Substitutions in an antibody Fv against a YozE SAM-like domain-containing protein

The target is a YozE SAM-like domain-containing protein from Gammaproteobacteria: MNEKTERYADEMFPSDYESWRYCIEGKCGQSLTPEFLQARIAILGDPHHEESRRFASLYGEPWREQVLAWFQRAADEAR

The starting Fv, with heavy and light chains each numbered sequentially: VH: QVQLVQSGAEVKKPGSSVKVSCKASGGGFSLSLFHWVRQAPGQGLEWIGRILPLRGTTNYNQKFKGRATITADKSTSTAYMELSSLRSEDTAVYYCARSLFFFPDLFQYWGQGTLVTVSS VL: QIQLTQSPSSLSASVGDRVTITCSASSSISYIYWYQQKPGKAPKAWIYYTSILQSGVPSRFSGSGSGTDYTLTISSLQPEDFATYYCQQAQDDPVTFGGGTKVEIK

Predicted starting complex, target first:
Amino acid sequence: MNEKTERYADEMFPSDYESWRYCIEGKCGQSLTPEFLQARIAILGDPHHEESRRFASLYGEPWREQVLAWFQRAADEAR
Amino acid sequence: QVQLVQSGAEVKKPGSSVKVSCKASGGGFSLSLFHWVRQAPGQGLEWIGRILPLRGTTNYNQKFKGRATITADKSTSTAYMELSSLRSEDTAVYYCARSLFFFPDLFQYWGQGTLVTVSS
Amino acid sequence: QIQLTQSPSSLSASVGDRVTITCSASSSISYIYWYQQKPGKAPKAWIYYTSILQSGVPSRFSGSGSGTDYTLTISSLQPEDFATYYCQQAQDDPVTFGGGTKVEIK
């Protein structure tokens, strides 16, 4: 990780689950409903799905996995 | 709150260029996709292209490749679309739309639109 | 390029009517998006992944379909539902929209 990437870590990507969740729910107004979460998990969790491939191409495979884990955590907490 | 505020209406002559701005609020500018979509009077929606400001990655509808230039300024959280060699058929409302990085294929937020009128 | 054909291009209906709008893709896609646009306003995201309602969309709206054939249904039309509805695919570039279906009051 070079200095440029580290300097912009929060700007590029949310630094943790709470900031990611606040960005979605608080700033963007997207409700994390069970329907939404299950759809995102199913699609993003399939590395061969065209949306997942595009996500990985745009943002990198490690971030596809991290965002998936955050959606999974949100789904677990919603029960 | 996420908002997209576009520059004001423009009247242009054929053969000229127009550059429309789209200022984003709500953070996460570098991670969002910004799309440009136009709508001619009484017509449907037509995708022009998109940019990911993170790396400046652009993708264009082939119809507009060579005439459209999409850029982003991370320091001002502003996306731009420039259309050159304007013709009367380019008269339309030009929208910017924003997709968030956790759902890049949904055009979740739209600017208010910018009317560009091309007339002799 | 995946072309989306909406049908009908316009319709007139009364408050309380059941309305169905179709969207046909030129090749198979995994899901479709729907946008609502009122005159003089930007489109709003309405339905995503074929059937999931955006936050704030009334439950009288539903979406269904698979492959090449998709529908948006309004179970009991209300005055605020008079708008133009667009389907959209973002699976393959270029992103494409259907031609729109204008829903008008009878």

Nothing here is measured in an assay; all structures and effects on binding are a model's predictions.

Trial 1. The binder bearing heavy Asp105Lys and light Ser30Arg/Tyr49Ile is predicted to underperform the starting Fv, which remains the template. Heavy Lys105 forms a salt bridge with target Glu50, but replaces the one to target Arg54 with a close pair of positive charges. Light Ile49 loses the tyrosine's hydrogen bonds to target Arg40 and Glu51. These losses may outweigh light Arg30's new packing against target His49.

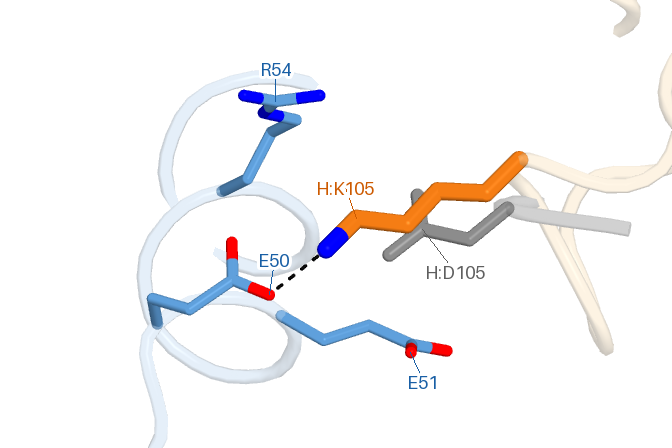
Heavy Asp105Lys, with the old side chain in gray, the new in orange, and target Glu50, Glu51 and Arg54 in blue. Dashes in these pictures mark polar contacts in a single prediction; a bond that most other predictions lack is treated as absent in the text.

Trial 2. Next come heavy Leu54Phe and light Ala90Gly; relative to the template, predicted binding deteriorates. Neither residue at heavy 54 touches the target consistently, and light Gly90 keeps the backbone hydrogen bond to target Arg54. Heavy Arg55 loses its bond to the backbone of target Leu58, so the cost may be indirect. Both substitutions are dropped.

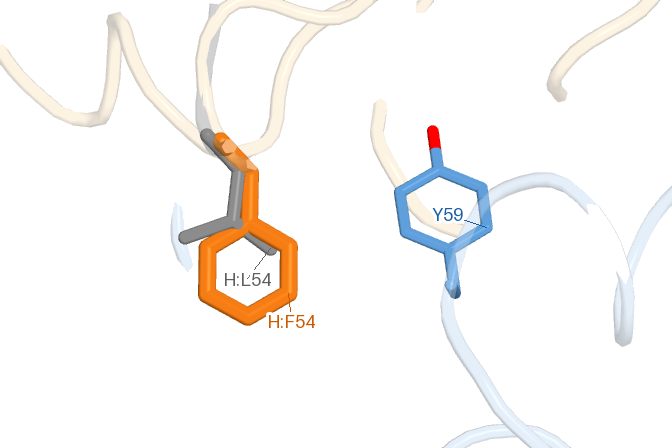
Heavy Leu54Phe near target Tyr59, with the old binder superimposed on the new pose.

Trial 3. Bearing heavy Leu54Met/Asp105Tyr and light Tyr31Phe, the binder is predicted to bind less strongly, so the template stands. Heavy Met54 gains contact with target Phe13 and Tyr59, while the salt bridge to target Arg54 passes from heavy 105 to light Asp93. Light Phe31 loses a hydrogen bond to target Glu51 and contact with target Ile43. No single cause can be picked out.

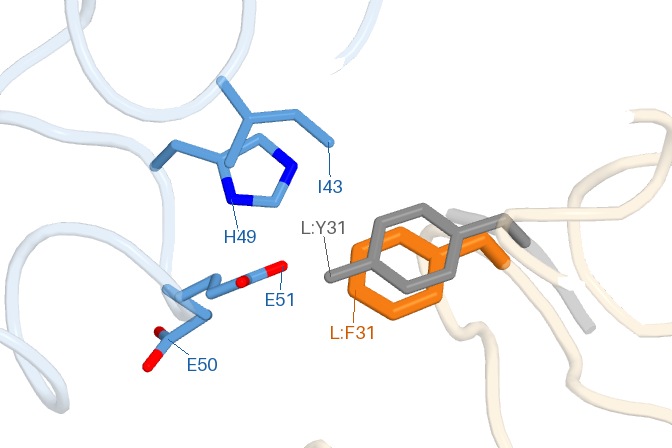
Light Tyr31Phe with target Ile43, His49, Glu50 and Glu51.

Trial 4. The binder bearing heavy Leu31Ile/Phe101Tyr and light Ile52Leu is predicted to far outperform the template, and replaces it. Heavy Tyr101 exchanges target Phe13 and Phe55 for Trp20 and Trp63, and hydrogen-bonds to Trp20. A ring with a polar tip plausibly suits this aromatic pocket, though its effect is not isolated. Heavy Ile31 packs less widely than leucine but keeps its backbone bond to target Tyr59, and light Leu52 stays against target Glu35.

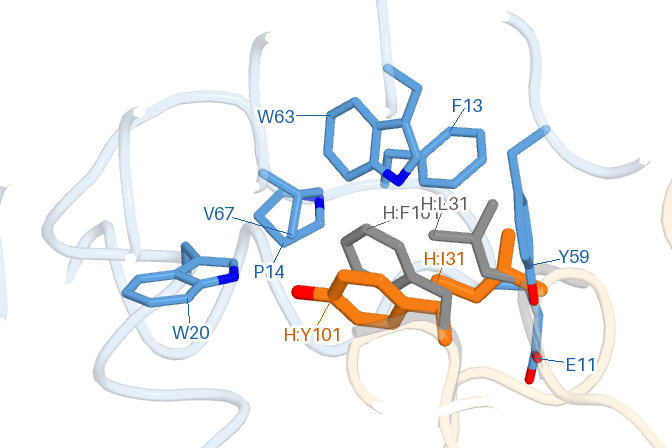
Heavy Leu31Ile/Phe101Tyr with target Phe13, Trp20, Tyr59 and Trp63.

Trial 5. With heavy Phe103Ser/Pro104Ile, predicted binding improves, and both substitutions enter the template. Heavy Ser103 gives up most of the ring's contact with target Phe36 and Arg40. Heavy Ile104, however, reaches target Glu51 and Arg54 as well as Phe55, which proline already touched. Wider packing or a loop freed from proline's constraint could explain the gain.

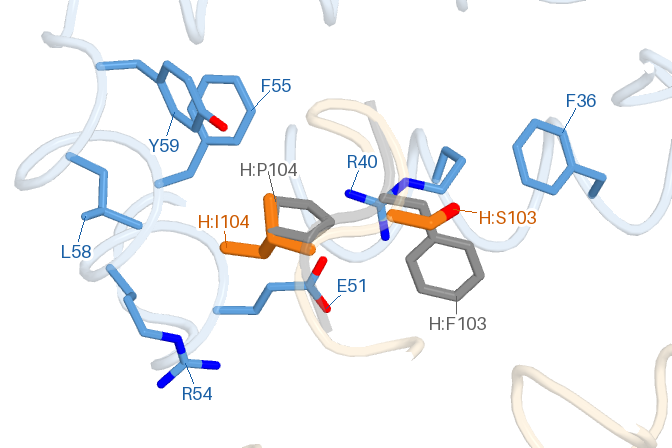
Heavy Phe103Ser/Pro104Ile with target Phe36, Arg40, Glu51, Arg54 and Phe55.

Trial 6. Carrying heavy Leu100Phe and light Tyr31Asn/Gln91His, the binder is predicted to bind more strongly and becomes the template. Light His91 trades a backbone hydrogen bond to target Arg54 for a bond to target Glu50. Light Ser30 also bonds to that glutamate, and light Tyr49 to target Glu51, suggesting a better match to this acidic patch. Heavy Phe100 stays on target Cys28, while the smaller light Asn31 only grazes target Ile43.

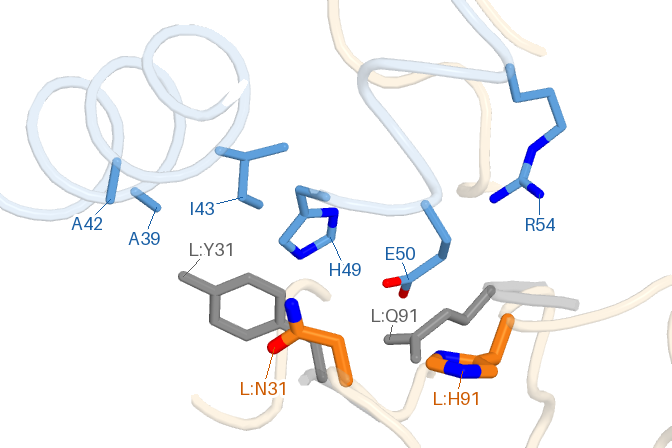
Light Tyr31Asn/Gln91His with target Ile43, His49, Glu50 and Arg54.

Trial 7. The binder bearing heavy Ser30His/Phe102Met and light His91Tyr is predicted to fall short of the template and is discarded. Heavy His30 leaves target Glu11, and light Tyr91 loses the hydrogen bond to target Glu50 while regaining the backbone bond to target Arg54. Heavy Met102 keeps target Ile24 and Cys28 and swaps Gln30 for Phe36; its flexible chain may fill this site less snugly than a ring.

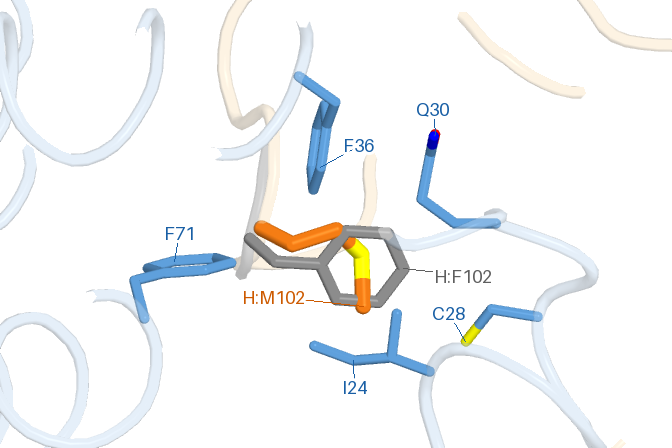
Heavy Phe102Met with target Ile24, Cys28, Gln30 and Phe36.

Trial 8. For heavy Tyr101Lys and light Ser30Arg, computed binding deteriorates, and the template is kept. Heavy Lys101 retains only target Tyr59, losing Pro14, Trp20, Trp63 and Val67. A charged chain probably suits that largely nonpolar pocket poorly. Light Arg30's new salt bridge to target Glu50 does not rescue the pair.

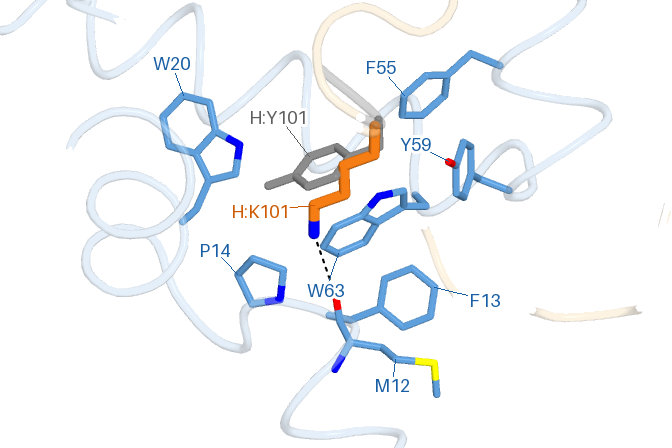
Heavy Tyr101Lys with target Pro14, Trp20, Tyr59 and Trp63.

Trial 9. Bearing heavy Ile104Trp and light Ala90Val, the binder is predicted to bind far less strongly and is set aside. Heavy Trp104 reaches target Arg40 and Leu44 but no longer packs against Glu51 or Arg54, and light Tyr49 and Leu52 also lose packing. The bulky indole may be crowding its neighbours. Light Val90 keeps its backbone bond to target Arg54, though its added size could contribute.

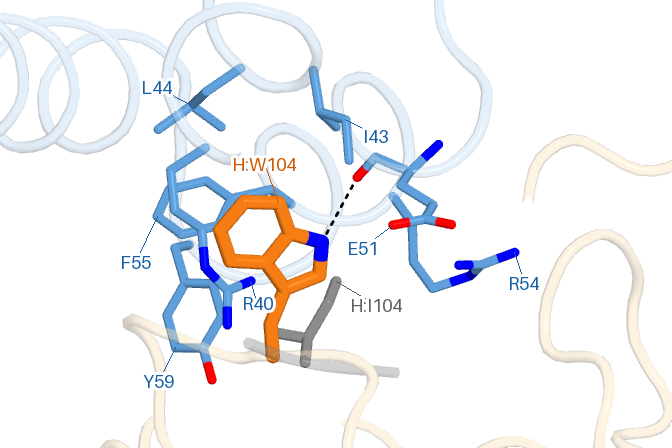
Heavy Ile104Trp with target Arg40, Leu44, Glu51, Arg54 and Phe55.

Trial 10. The binder bearing heavy Gly26Ala/Leu33Thr/Leu52Ile is predicted to underperform the template, which stays. Contacts at heavy 26 and 52 are essentially unchanged. Heavy Thr33 exchanges packing against target Leu58 for a hydrogen bond to target Tyr59, perhaps a poor return for uncovering a hydrophobic side chain.

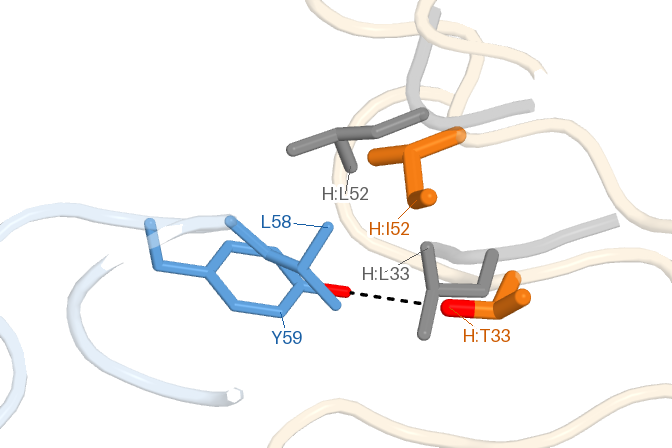
Heavy Leu33Thr/Leu52Ile with target Leu58 and Tyr59.

Trial 11. With heavy Gly28Ala/Ser30Trp/Asp105Tyr, predicted binding is about unchanged, so none is adopted. Heavy Ala28 loses a backbone bond to target Asp10, and heavy 30 shifts from target Glu11 to Met12. Heavy Tyr105 hydrogen-bonds to target Glu50, while light Asp93 again takes over the salt bridge to target Arg54. Gains and losses appear to cancel.

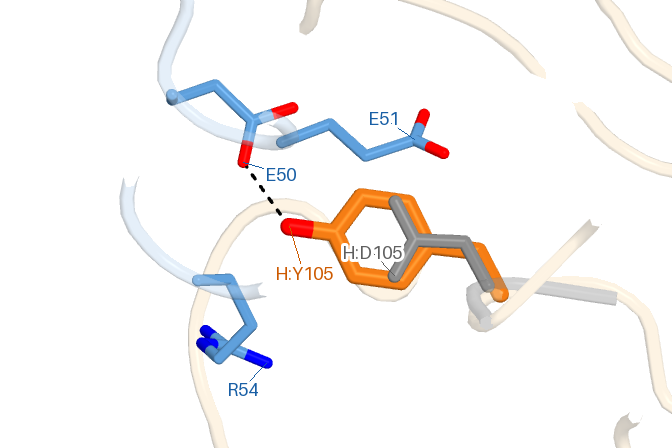
Heavy Asp105Tyr with target Glu50, Glu51 and Arg54.

Trial 12. Carrying heavy Tyr109Val and light Tyr48Val, the binder is predicted to bind about as strongly as the template, which is retained. Neither valine holds a target contact, and heavy Gln108 replaces light Tyr48 in bonding to target Gln30. The hydrogen bonds from heavy Tyr101 to target Trp20 and from light Tyr49 to target Glu51 also disappear, suggesting that neither is indispensable.

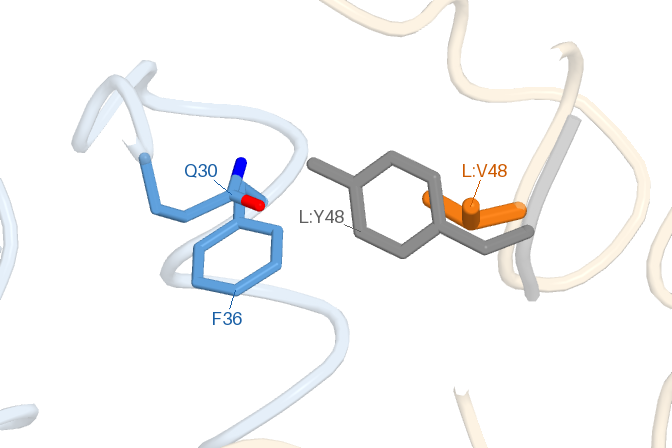
Light Tyr48Val with target Gln30 and Phe36.

Trial 13. The binder bearing heavy Thr57Ile and light Leu52Ile is predicted to perform like the template and is not kept. Heavy Ile57 adds packing against target Leu58, while light Ile52 touches target Glu35 and Phe36 just as leucine does. This reverses one substitution of trial 4, hinting that the gain there comes mainly from the heavy chain.

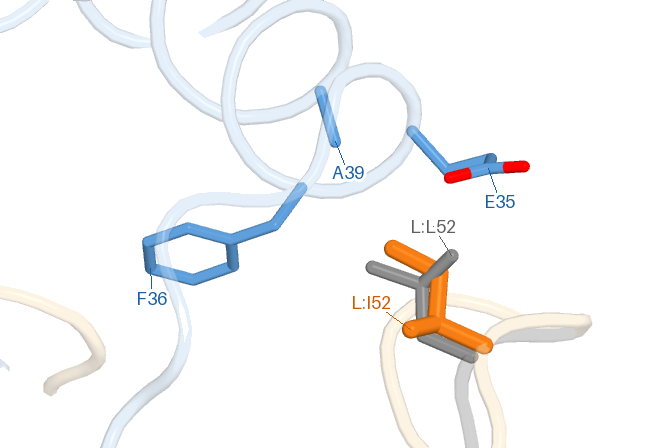
Light Leu52Ile with target Glu35, Phe36 and Ala39.

Trial 14. For heavy Arg50Gln/Tyr101Val/Tyr109Trp, modelled binding deteriorates sharply, leaving the template in place. Heavy Val101 merely brushes target Phe55 and Tyr59, and heavy Phe100 and Phe102 rearrange their contacts. The vacated aromatic pocket is the likeliest cause, since heavy Gln50 loses only a marginal contact and heavy Trp109 gains packing against target Cys28.

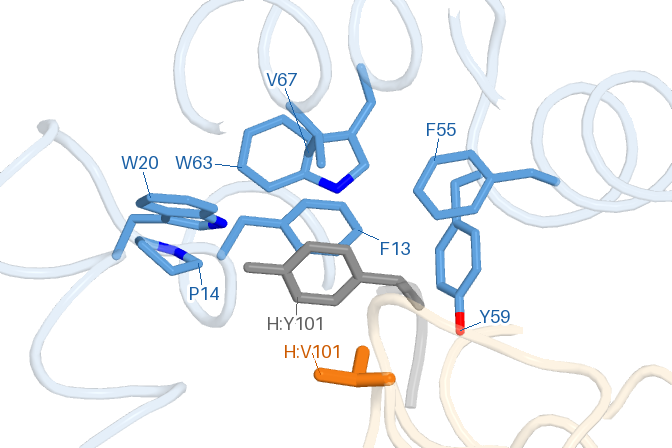
Heavy Tyr101Val with target Trp20, Phe55, Tyr59 and Trp63.

Trial 15. Bearing heavy Tyr101Phe and light Ser30Phe/Leu52Gln, the binder is predicted to bind much less strongly and is rejected. Heavy Phe101 touches target Trp20, Ile24 and Tyr59 but loses Pro14, Trp63, Val67 and the hydrogen bond. Read with trials 4 and 12, this suggests that tyrosine's overall fit matters more than that bond alone. The light substitutions may share the cost, as Phe30 loses the bond to target Glu50 and Gln52 leaves target Phe36.

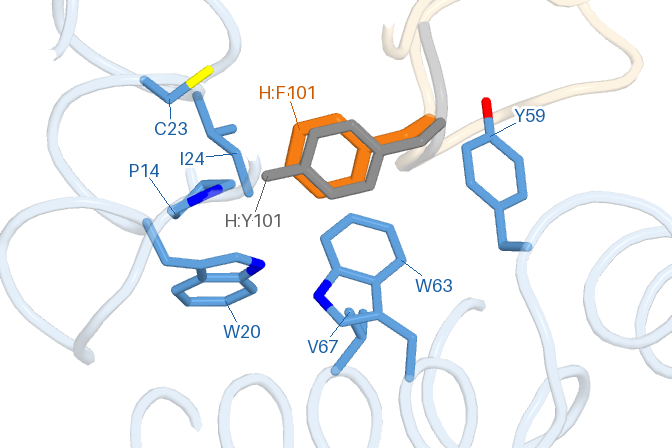
Heavy Tyr101Phe with target Pro14, Trp20, Ile24, Tyr59 and Trp63.

Trial 16. The binder bearing heavy Gly26Trp/Arg55Leu is predicted to roughly match the template, which stays. Heavy Trp26 rests on target Lys27 and Cys28, where glycine made little contact, and heavy Leu55 gives up a faint contact with target Leu58. Extra packing here brings no evident net benefit.

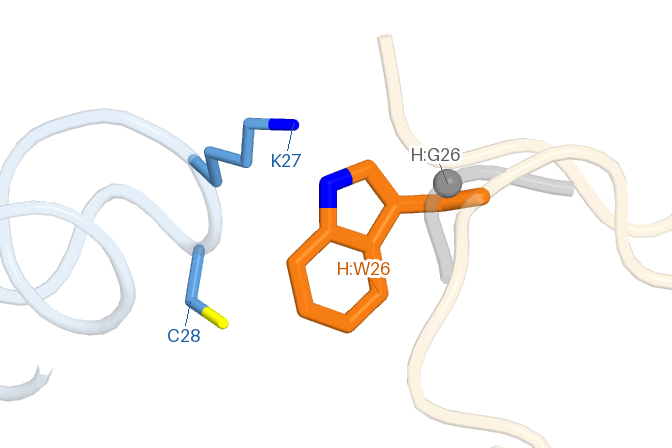
Heavy Gly26Trp with target Lys27 and Cys28.

Trial 17. With heavy Tyr109Arg and light Tyr48His, predicted binding remains about the same, and neither is adopted. Heavy Arg109 gains a hydrogen bond to the backbone of target Cys28, while light His48 keeps target Phe36 but loses Gln30. As in trial 12, both positions appear tolerant.

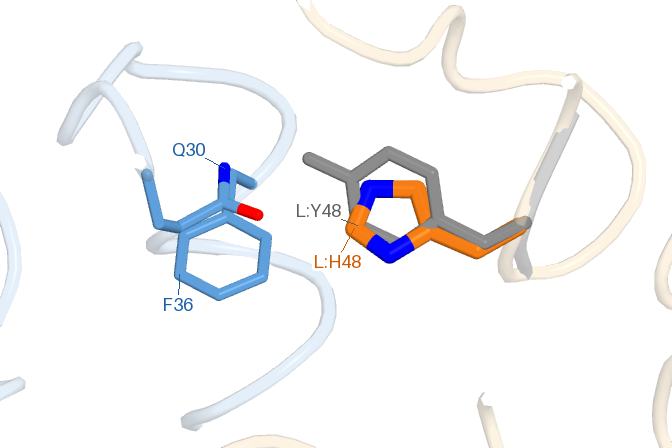
Light Tyr48His with target Gln30 and Phe36.

The best design is the template from trial 6, carrying heavy Leu31Ile/Leu100Phe/Phe101Tyr/Phe103Ser/Pro104Ile and light Tyr31Asn/Ile52Leu/Gln91His. It is predicted to bind far better than the starting Fv, with a confidently modelled interface.

Its sequence is: VH: QVQLVQSGAEVKKPGSSVKVSCKASGGGFSISLFHWVRQAPGQGLEWIGRILPLRGTTNYNQKFKGRATITADKSTSTAYMELSSLRSEDTAVYYCARSFYFSIDLFQYWGQGTLVTVSS VL: QIQLTQSPSSLSASVGDRVTITCSASSSISNIYWYQQKPGKAPKAWIYYTSLLQSGVPSRFSGSGSGTDYTLTISSLQPEDFATYYCQQAHDDPVTFGGGTKVEIK

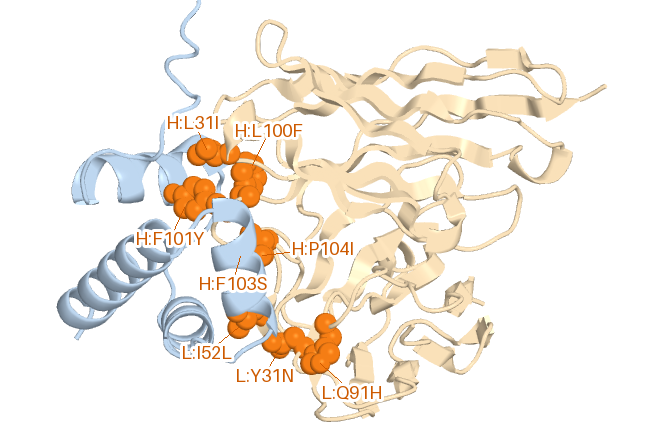
The final complex, with the target in pale blue, the binder in pale orange and side chains that differ from the start as orange spheres.

Against this target, the predictions favor a heavy CDR3 loop with well-fitted aromatic and aliphatic side chains, although every trial combines substitutions and individual roles remain inferences. The clearest preference is tyrosine at heavy 101, among target Pro14, Trp20, Tyr59, Trp63 and Val67. Beside it, the favored design places phenylalanines at heavy 100 and 102 around target Cys28, and isoleucine at heavy 104 against target Phe55. Heavy Ile31, Leu33 and Leu52 cover the hydrophobic surface of target Phe13, Leu58 and Tyr59.

On the charged side, the predictions favor neutral hydrogen-bonding groups: light Ser30 and His91 toward target Glu50, and light Tyr49 toward target Arg40 and Glu51. Target Arg54 pairs with an aspartate, either heavy 105 or light 93. Light 48 and heavy 109 appear to allow more freedom.

The predictions argue against lysine, valine or phenylalanine at heavy 101, tryptophan at heavy 104 and, less firmly, threonine at heavy 33. Added bulk at heavy 26 or 57 shows no predicted gain, and a new salt bridge elsewhere is unlikely to make up for leaving the aromatic pocket unfilled.